The binder, an antibody Fv, covers a largely helical surface of a hemerythrin family protein from Spirochaetales. Acidic and basic side chains share this surface with a few hydrophobic ones, and a short stretch of loop adjoins the helices.

Target sequence: MESEDLVKWEDRYSVGIQLMDDQHKELIRLTNELYKSCLASDEAARAYFTTTIKATVDYVKYHFAAEEKLLENIKYPDIGNHKKWHESFVKQVLEDAQNFEDGKKFVPNTFVRFLKDWILSHIAVEDQNYALYIQNLKKQGVLAETIGM

Starting binder: VH: EVQLQESGPSLVKPSQTLSLTCSVTGDSVTNLAVSWIRKFPGNKLEYMGYINNDGDIYYHPSLKSRISITRDTSKNQYYLQLNSVTTEDTATYYCARGSLSYWGQGTSVTVSS VL: DIVLTQSPATLSVTPGDSVSLSCRASQSVEVWLHWYQQKSHESPRLLIKYAYILDSGIPSRFSGSGSGTDFTLSINSVETEDFGMYFCQQSYTLPYTFGGGTKLEIK

Co-folded model of the target and the binder:
Amino acid sequence: MESEDLVKWEDRYSVGIQLMDDQHKELIRLTNELYKSCLASDEAARAYFTTTIKATVDYVKYHFAAEEKLLENIKYPDIGNHKKWHESFVKQVLEDAQNFEDGKKFVPNTFVRFLKDWILSHIAVEDQNYALYIQNLKKQGVLAETIGM
Amino acid sequence: EVQLQESGPSLVKPSQTLSLTCSVTGDSVTNLAVSWIRKFPGNKLEYMGYINNDGDIYYHPSLKSRISITRDTSKNQYYLQLNSVTTEDTATYYCARGSLSYWGQGTSVTVSS
Amino acid sequence: DIVLTQSPATLSVTPGDSVSLSCRASQSVEVWLHWYQQKSHESPRLLIKYAYILDSGIPSRFSGSGSGTDFTLSINSVETEDFGMYFCQQSYTLPYTFGGGTKLEIK
């Protein structure tokens, strides 16, 4: 059946770092999986949503840890704010997961759109800032090997 | 605020059926997911199962042949039945929210001749 | 089933001490681990959810850390009201399971 993806990868989302781009694509894939499970009404689709929300939370934390390690290694000046945004988002998503498990009225479509908007906004602004920082380090010949470009 | 309270007999004879009720009160109480947990003498906790807000049910595999979890959404009540009890079913029984974020006060049940 | 092993079984301390309680899972539970306090004649009370998030109304002297298989509950400057049993619980996979508990008692 033709369930459209909520969000598609676009080249403008690239941060120019293969590892980060691959992880960003996986976040988009998981968001689309959650969206598609919201559209289904049978029992199997709801069970799939439960499993997928946990996998998404786990992957978000994995990605944030990998990204923060990269930023530490290159001594990115604004890493403190970047970590704060990561932590705030993770706490919100975990609270939403608890509400879903309690059977509270939870609007999965609203959650999935929040997830999409946050991920893309973060990628389009904060991650581009560190991509520019890395590009400048590469031009100076300092860190090309470390960032795997 | 949501409140959960367990009720039922404190003494049940071996081979009988243990029947407990969890009464839920407070704001926005309709269609909560409820879990059942028991605590044995010696502080061992065992997750027994749940009923979700859409009626889906889970039973711990070791109890599946003897346990029934049901609800009456019009009364905001949730029920636990455990058939063919033995002295090993002596425990304090709790109901809790689906995430186990909030527990009732518990009810002590002794299985004895 | 995922086995949660808590250590130590008993921890005797003086009020004002800082303590750490350990919970180890037999396989990864990622961050789906929670900590409860149970005092005598009371029901369990959620303290820490998802490894490190303080539940509403819990004093800031409690904190949690870890992910995967090794988790720690820390109490900075134990108060007399903190004595009792502490349990960890995983919600990664069904059946949910609990640790055997740590008793925090006055020295």

All structures and binding effects described here are computed predictions, and none is an experimental finding. Binder residues are labelled heavy or light and numbered sequentially along each chain. Each candidate is built on, and compared with, the best design so far, called the reference.

Q: Does binding survive light p.Ser91Asp intact?

A: No, it is predicted to weaken. Light Ser91, in CDR-L3, makes a backbone hydrogen bond to target Lys54. Aspartate keeps that bond but gains no salt bridge, so the contacts leave the loss unexplained. The starting design remains the reference.

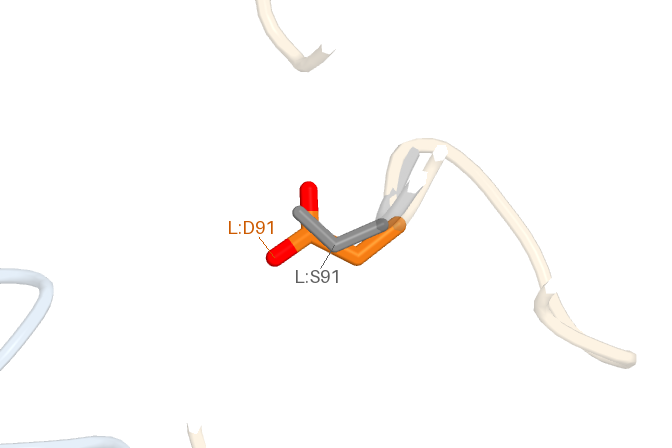
Light p.Ser91Asp, with the old side chain gray and the new one orange; target residues, blue in close-ups, are here too distant to be drawn. Each close-up shows one of several predicted models, with close polar atoms joined by dashes; the text counts only contacts that most of the models share.

Q: How does light p.Tyr52Ile rate as a modification to binding?

A: Harmful, according to the prediction. Light Tyr52, in CDR-L2, grazes target Lys61, Val90, Lys91 and Leu94, whereas isoleucine holds no lasting contact. The longer aromatic side chain may be useful for its reach, and it stays.

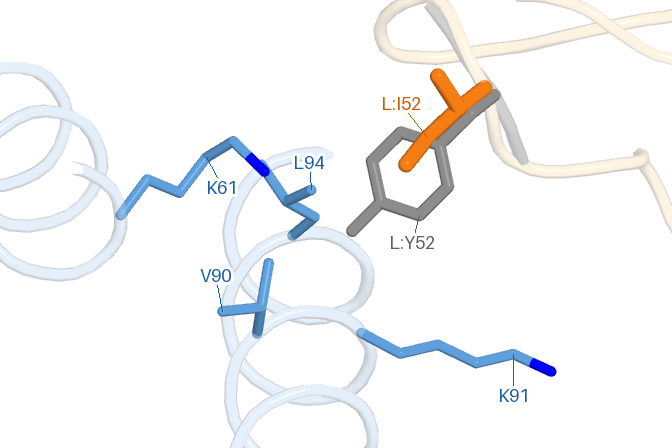
Light p.Tyr52Ile with target Lys61, Val90, Lys91 and Leu94.

Q: Does light p.Val31Trp + light p.Trp32His lose or gain affinity relative to the reference?

A: It loses a great deal of predicted affinity and is dropped. In CDR-L1, light Val31 rests against target Lys61, while light Trp32 lies on target Lys54 and Val57 and hydrogen-bonds to Asp58. The candidate cannot be placed reliably on the target. Crowding at the first position or a smaller ring at the second could be responsible.

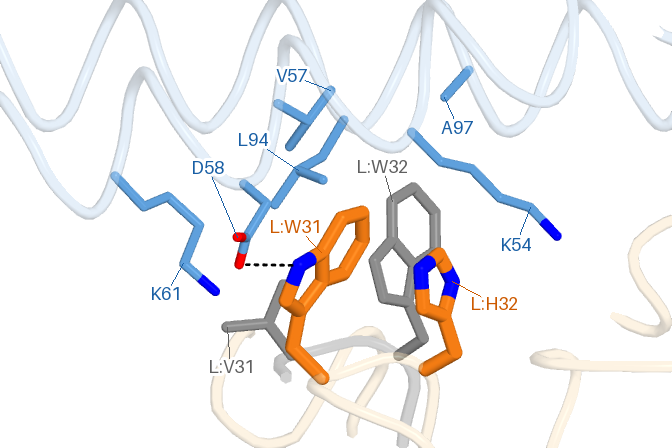
Light p.Val31Trp + light p.Trp32His with target Lys54, Val57, Asp58, Lys61, Leu94 and Ala97.

Q: Is the interaction likely to be reinforced by heavy p.Arg97Tyr?

A: Yes, the model predicts reinforcement. Heavy Arg97, in CDR-H3, touches target Asp102 but brings a positive charge close to target Lys104. Tyrosine sits against both, and neighbouring heavy Gly98 gains a backbone hydrogen bond to target Asp102. A neutral ring plausibly relieves the repulsion while offering a broad packing surface. This candidate becomes the reference.

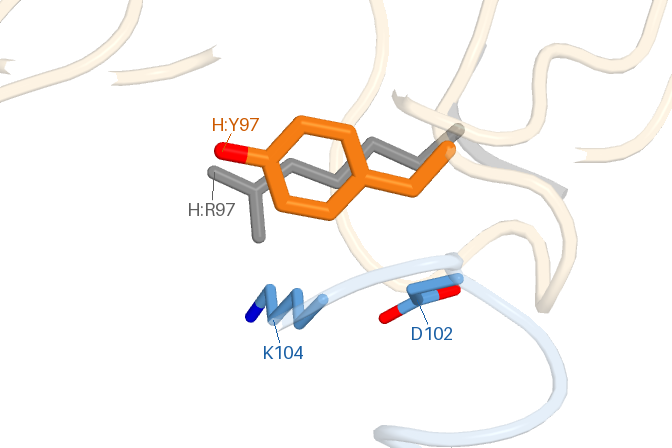
Heavy p.Arg97Tyr with target Asp102 and Lys104.

Q: Does heavy p.Asn31Gln give the target a stronger partner than the reference?

A: No, a roughly equivalent one in the prediction. Both amides only brush target Gly103 from CDR-H1, so the extra methylene seems to find nothing new to hold. The mutation is not carried forward.

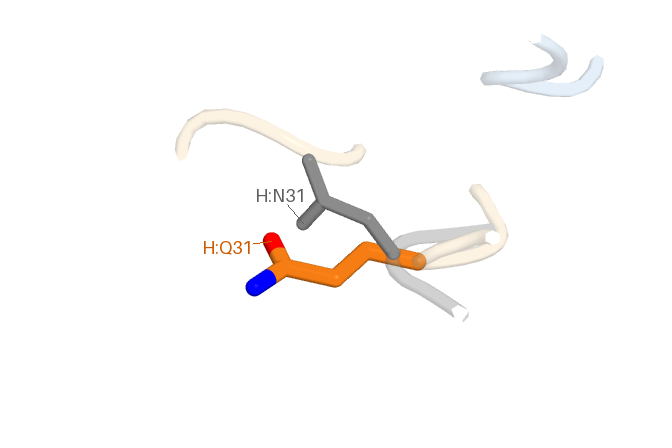
Heavy p.Asn31Gln, with no target residue near enough to be drawn.

Q: Does heavy p.Asp56Asn make the association less stable?

A: No, computed stability is about the same. In this reference, heavy Asp56 of CDR-H2 has only glancing contact with target Glu43 and Arg46. Asparagine removes a negative charge and settles against the glutamate, with no evident net benefit. The reference keeps aspartate.

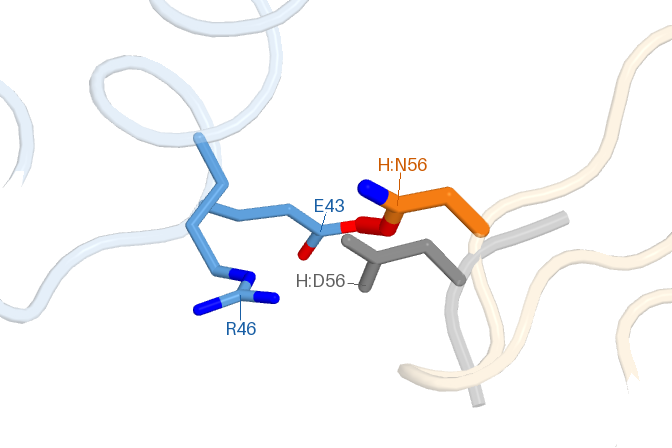
Heavy p.Asp56Asn with target Glu43 and Arg46.

Q: Does binding come through heavy p.Tyr97Glu intact?

A: No, predicted binding weakens sharply. Heavy Tyr97 lies against target Asp102 and Lys104, and with glutamate the model finds no dependable arrangement. An acid might suit the lysine, but it probably repels the aspartate and also gives up the ring's packing. Tyrosine, having outdone a side chain of each charge, stays.

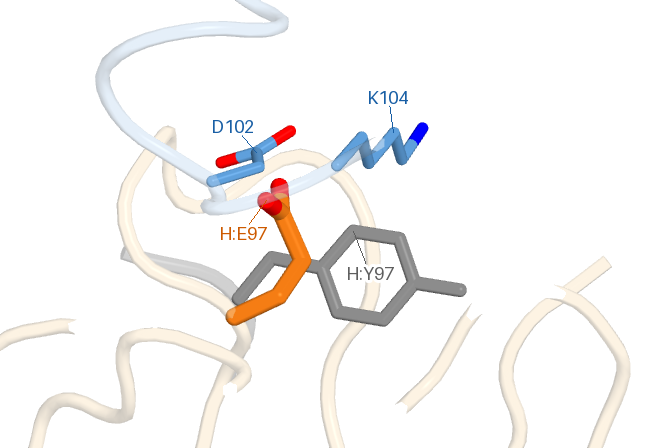
Heavy p.Tyr97Glu, laid onto the earlier design's pose, with target Asp102 and Lys104.

Q: How does heavy p.Leu32Asn + light p.Tyr50Ile rate as a change to binding?

A: Very harmful, the model suggests. Heavy Leu32 skims target Asp102 and Gly103, while light Tyr50 presses on target Leu94 and Gln98. The candidate's placement is uncertain. Losing the tyrosine's flat surface is a plausible cause, but the heavy mutation could contribute too, and neither is kept.

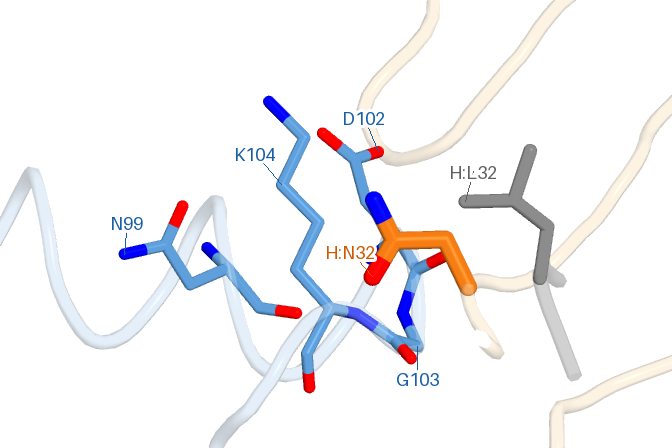
Heavy p.Leu32Asn, laid onto the earlier design's pose, with target Asn99, Asp102, Gly103 and Lys104.

Q: Is affinity lost or gained with heavy p.Asn53Ser + heavy p.Ser99Thr?

A: Much predicted affinity is lost. Heavy Asn53 rests on target Gly103, which the shorter serine hardly reaches. Heavy Thr99 preserves the serine's contact with target Glu101 and its hydrogen bonds to Asp102, and adds packing on that aspartate. However, light Tyr96 loses its hydrogen bond to target Glu101. The added methyl may disturb a close fit, though the two mutations cannot be separated. The reference stands.

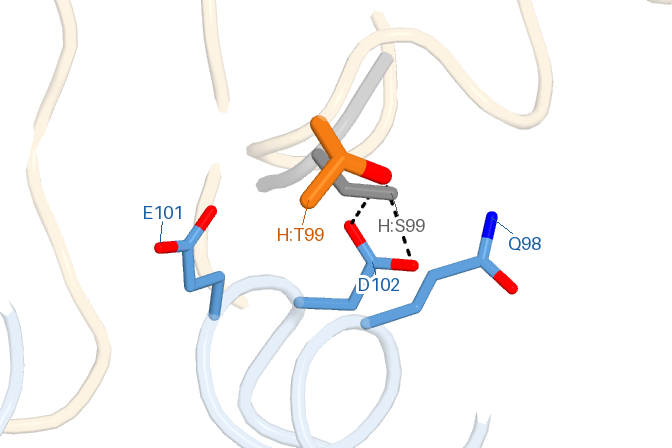
Heavy p.Ser99Thr with target Gln98, Glu101 and Asp102.

Q: Is heavy p.Ser99His likely to reinforce the interaction?

A: No, it is expected to undermine it severely. Heavy Ser99 fits against target Glu101 and hydrogen-bonds to Asp102, whereas histidine yields no trustworthy complex. An imidazole ring is probably too large for a site that suits a small hydroxyl, and serine stays.

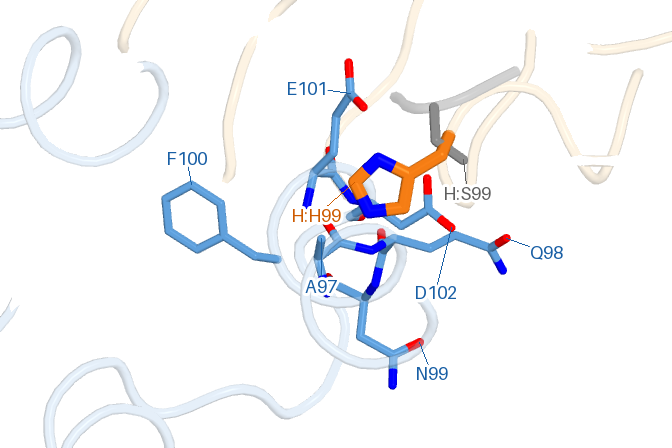
Heavy p.Ser99His, laid onto the earlier design's pose, with target Ala97 through Asp102.

Q: Would light p.Tyr50Trp give the target a stronger partner?

A: No, a far weaker one by prediction. Light Tyr50 lies against target Leu94 and Gln98, and the tryptophan candidate has no convincing placement. Being aromatic is apparently not enough here; the tyrosine's size or hydroxyl may matter. The reference is unchanged.

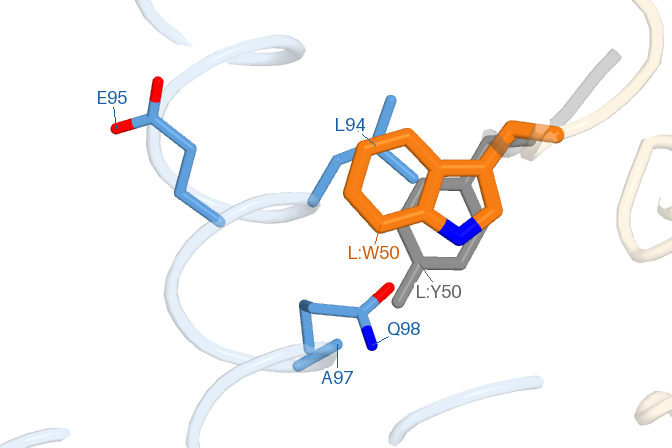
Light p.Tyr50Trp with target Leu94, Glu95, Ala97 and Gln98.

Q: Does heavy p.Gly98Ser + light p.Val31Ile make the association less stable?

A: No, the modelled association becomes more stable. Heavy Ser98 keeps the backbone hydrogen bond to target Asp102 and adds contact with Glu101. Light Ile31 still touches target Lys61 and now reaches Leu94, although light Ile53 loses contact with that leucine. Each modest enlargement may fill spare room, but neither can be credited alone. Both enter the reference.

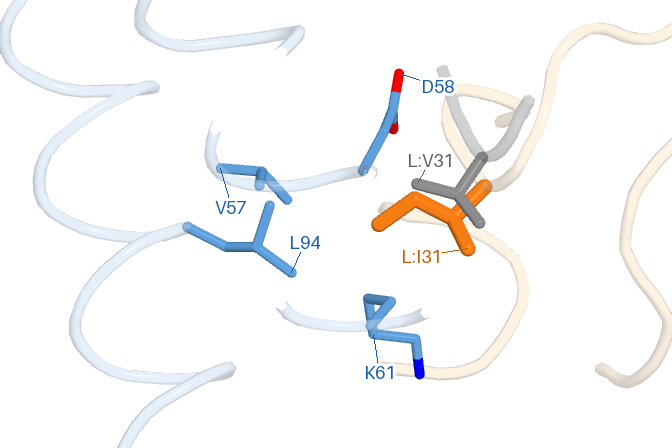
Light p.Val31Ile with target Val57, Asp58, Lys61 and Leu94.

Q: Does binding survive heavy p.Asp56Leu + light p.Tyr52Asn intact?

A: Yes, predicted binding is about the same. Heavy Leu56 replaces an acid near target Glu43 with an uncharged contact. Light Tyr52, which in this reference touches and hydrogen-bonds to target Glu87, gives way to an asparagine with no persistent contact. A gain may offset a loss, or both effects may be small. Neither mutation is adopted.

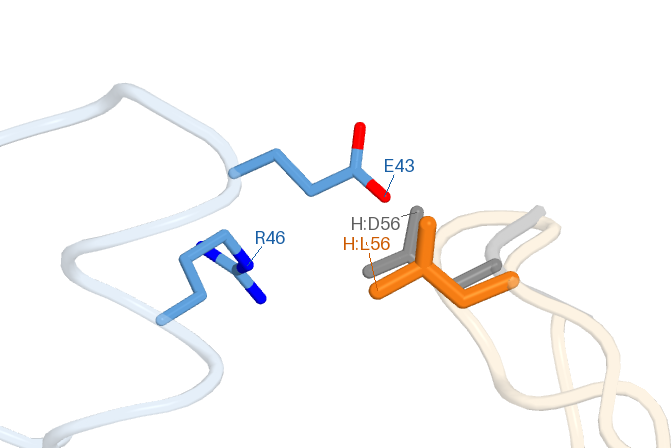
Heavy p.Asp56Leu with target Glu43 and Arg46.

Q: How should heavy p.Leu32Asp + heavy p.Asn52Glu be rated for binding?

A: Strongly harmful in the prediction. Heavy Leu32 has faint contact with target Asp102 and Lys104, as heavy Asn52 does with target Arg46. With both acids present, no reliable binding geometry emerges. Repulsion from target Asp102 or disturbed binder loops could be at fault, but such marginal contacts do not settle the cause. The candidate is dropped.

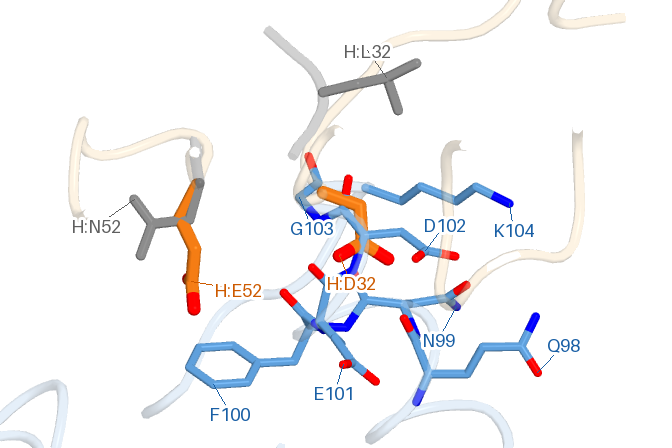
Heavy p.Leu32Asp + heavy p.Asn52Glu, laid onto the earlier design's pose, with target Gln98 through Lys104.

Q: Does heavy p.Asp54Gln lose or gain affinity relative to the reference?

A: It gains predicted affinity. Heavy Asp54 lies against target Arg46 and forms a salt bridge with it; glutamine keeps only the packing. Heavy Asp56 now makes a salt bridge to that arginine, while heavy Asn53 loses its hydrogen bond to it. One acid in this part of CDR-H2 may serve better than two close together. This candidate becomes the reference.

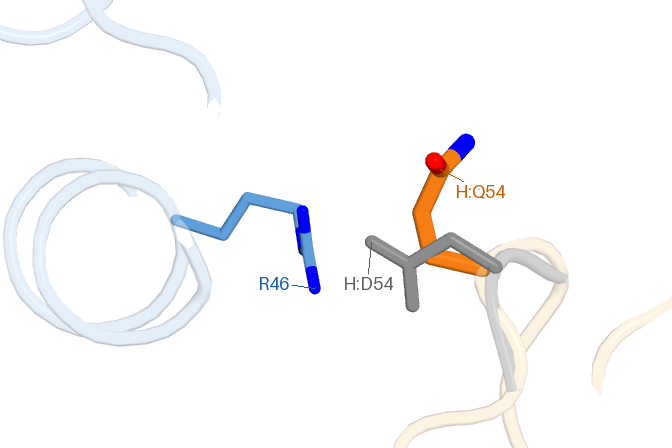
Heavy p.Asp54Gln with target Arg46.

Q: Is the interaction likely to be reinforced by light p.Trp32Tyr + light p.Ser91Asn?

A: No, it is predicted to be greatly undermined. Light Trp32 spans target Lys54, Val57, Asp58 and Leu94 and hydrogen-bonds to the aspartate; tyrosine retains only the lysine contact. Light Asn91 loses the backbone hydrogen bond to target Lys54, merely grazing it and Glu101. Light Glu30 also parts from target Asp58, and light Tyr52 from target Glu87. Losing the broad indole may loosen this whole region, though either mutation could contribute. Neither is kept.

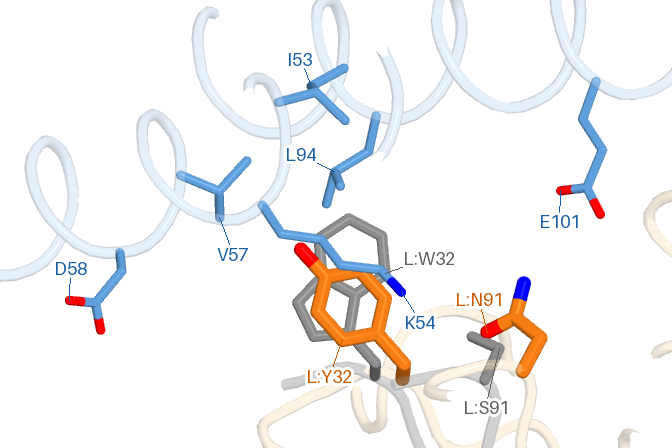
Light p.Trp32Tyr + light p.Ser91Asn with target Ile53, Lys54, Val57, Asp58, Leu94 and Glu101.

The best design overall carries heavy p.Asp54Gln + heavy p.Arg97Tyr + heavy p.Gly98Ser + light p.Val31Ile. It is predicted to bind far better than the starting binder, and its interface is modelled with confidence.

Final binder: VH: EVQLQESGPSLVKPSQTLSLTCSVTGDSVTNLAVSWIRKFPGNKLEYMGYINNQGDIYYHPSLKSRISITRDTSKNQYYLQLNSVTTEDTATYYCAYSSLSYWGQGTSVTVSS VL: DIVLTQSPATLSVTPGDSVSLSCRASQSVEIWLHWYQQKSHESPRLLIKYAYILDSGIPSRFSGSGSGTDFTLSINSVETEDFGMYFCQQSYTLPYTFGGGTKLEIK

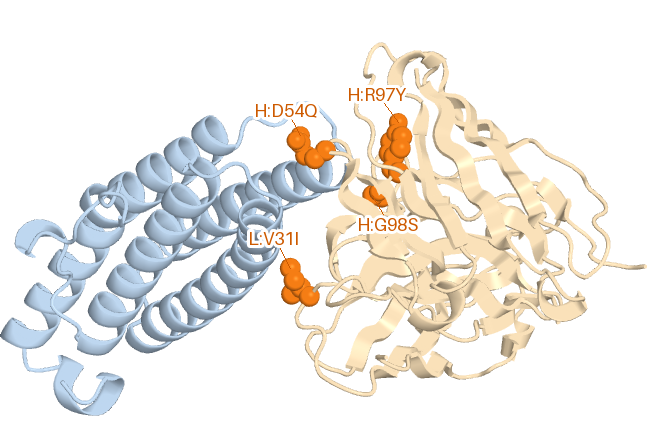
The whole final complex, with the target pale blue, the binder pale orange and the side chains that differ from the start as orange spheres.

Around target Glu101, Asp102 and Lys104, the predictions favor an uncharged CDR-H3: tyrosine at heavy 97 for packing, and small serines at heavy 98 and 99 that allow close hydrogen bonding. Heavy Ala33 and light Tyr96 add hydrogen bonds here, though neither is varied. Near target Arg46, they favor a neutral amide at heavy 54, with heavy Asp56 supplying the salt bridge.

Along the helical surface bearing target Lys54, Asp58, Lys61 and Leu94, the preferred set is tryptophan at light 32, tyrosines at light 50 and 52, serine at light 91 and a medium-sized aliphatic residue at light 31. The evidence for light 31, light 32 and heavy 98 comes only from paired mutations.

The predictions argue against either charge at heavy 97, extra bulk at heavy 99, tryptophan at light 50 and aspartate at light 91. Smaller rings at light 32 and polar replacements for heavy Leu32 also deserve caution, since every pair containing one is predicted to bind far worse.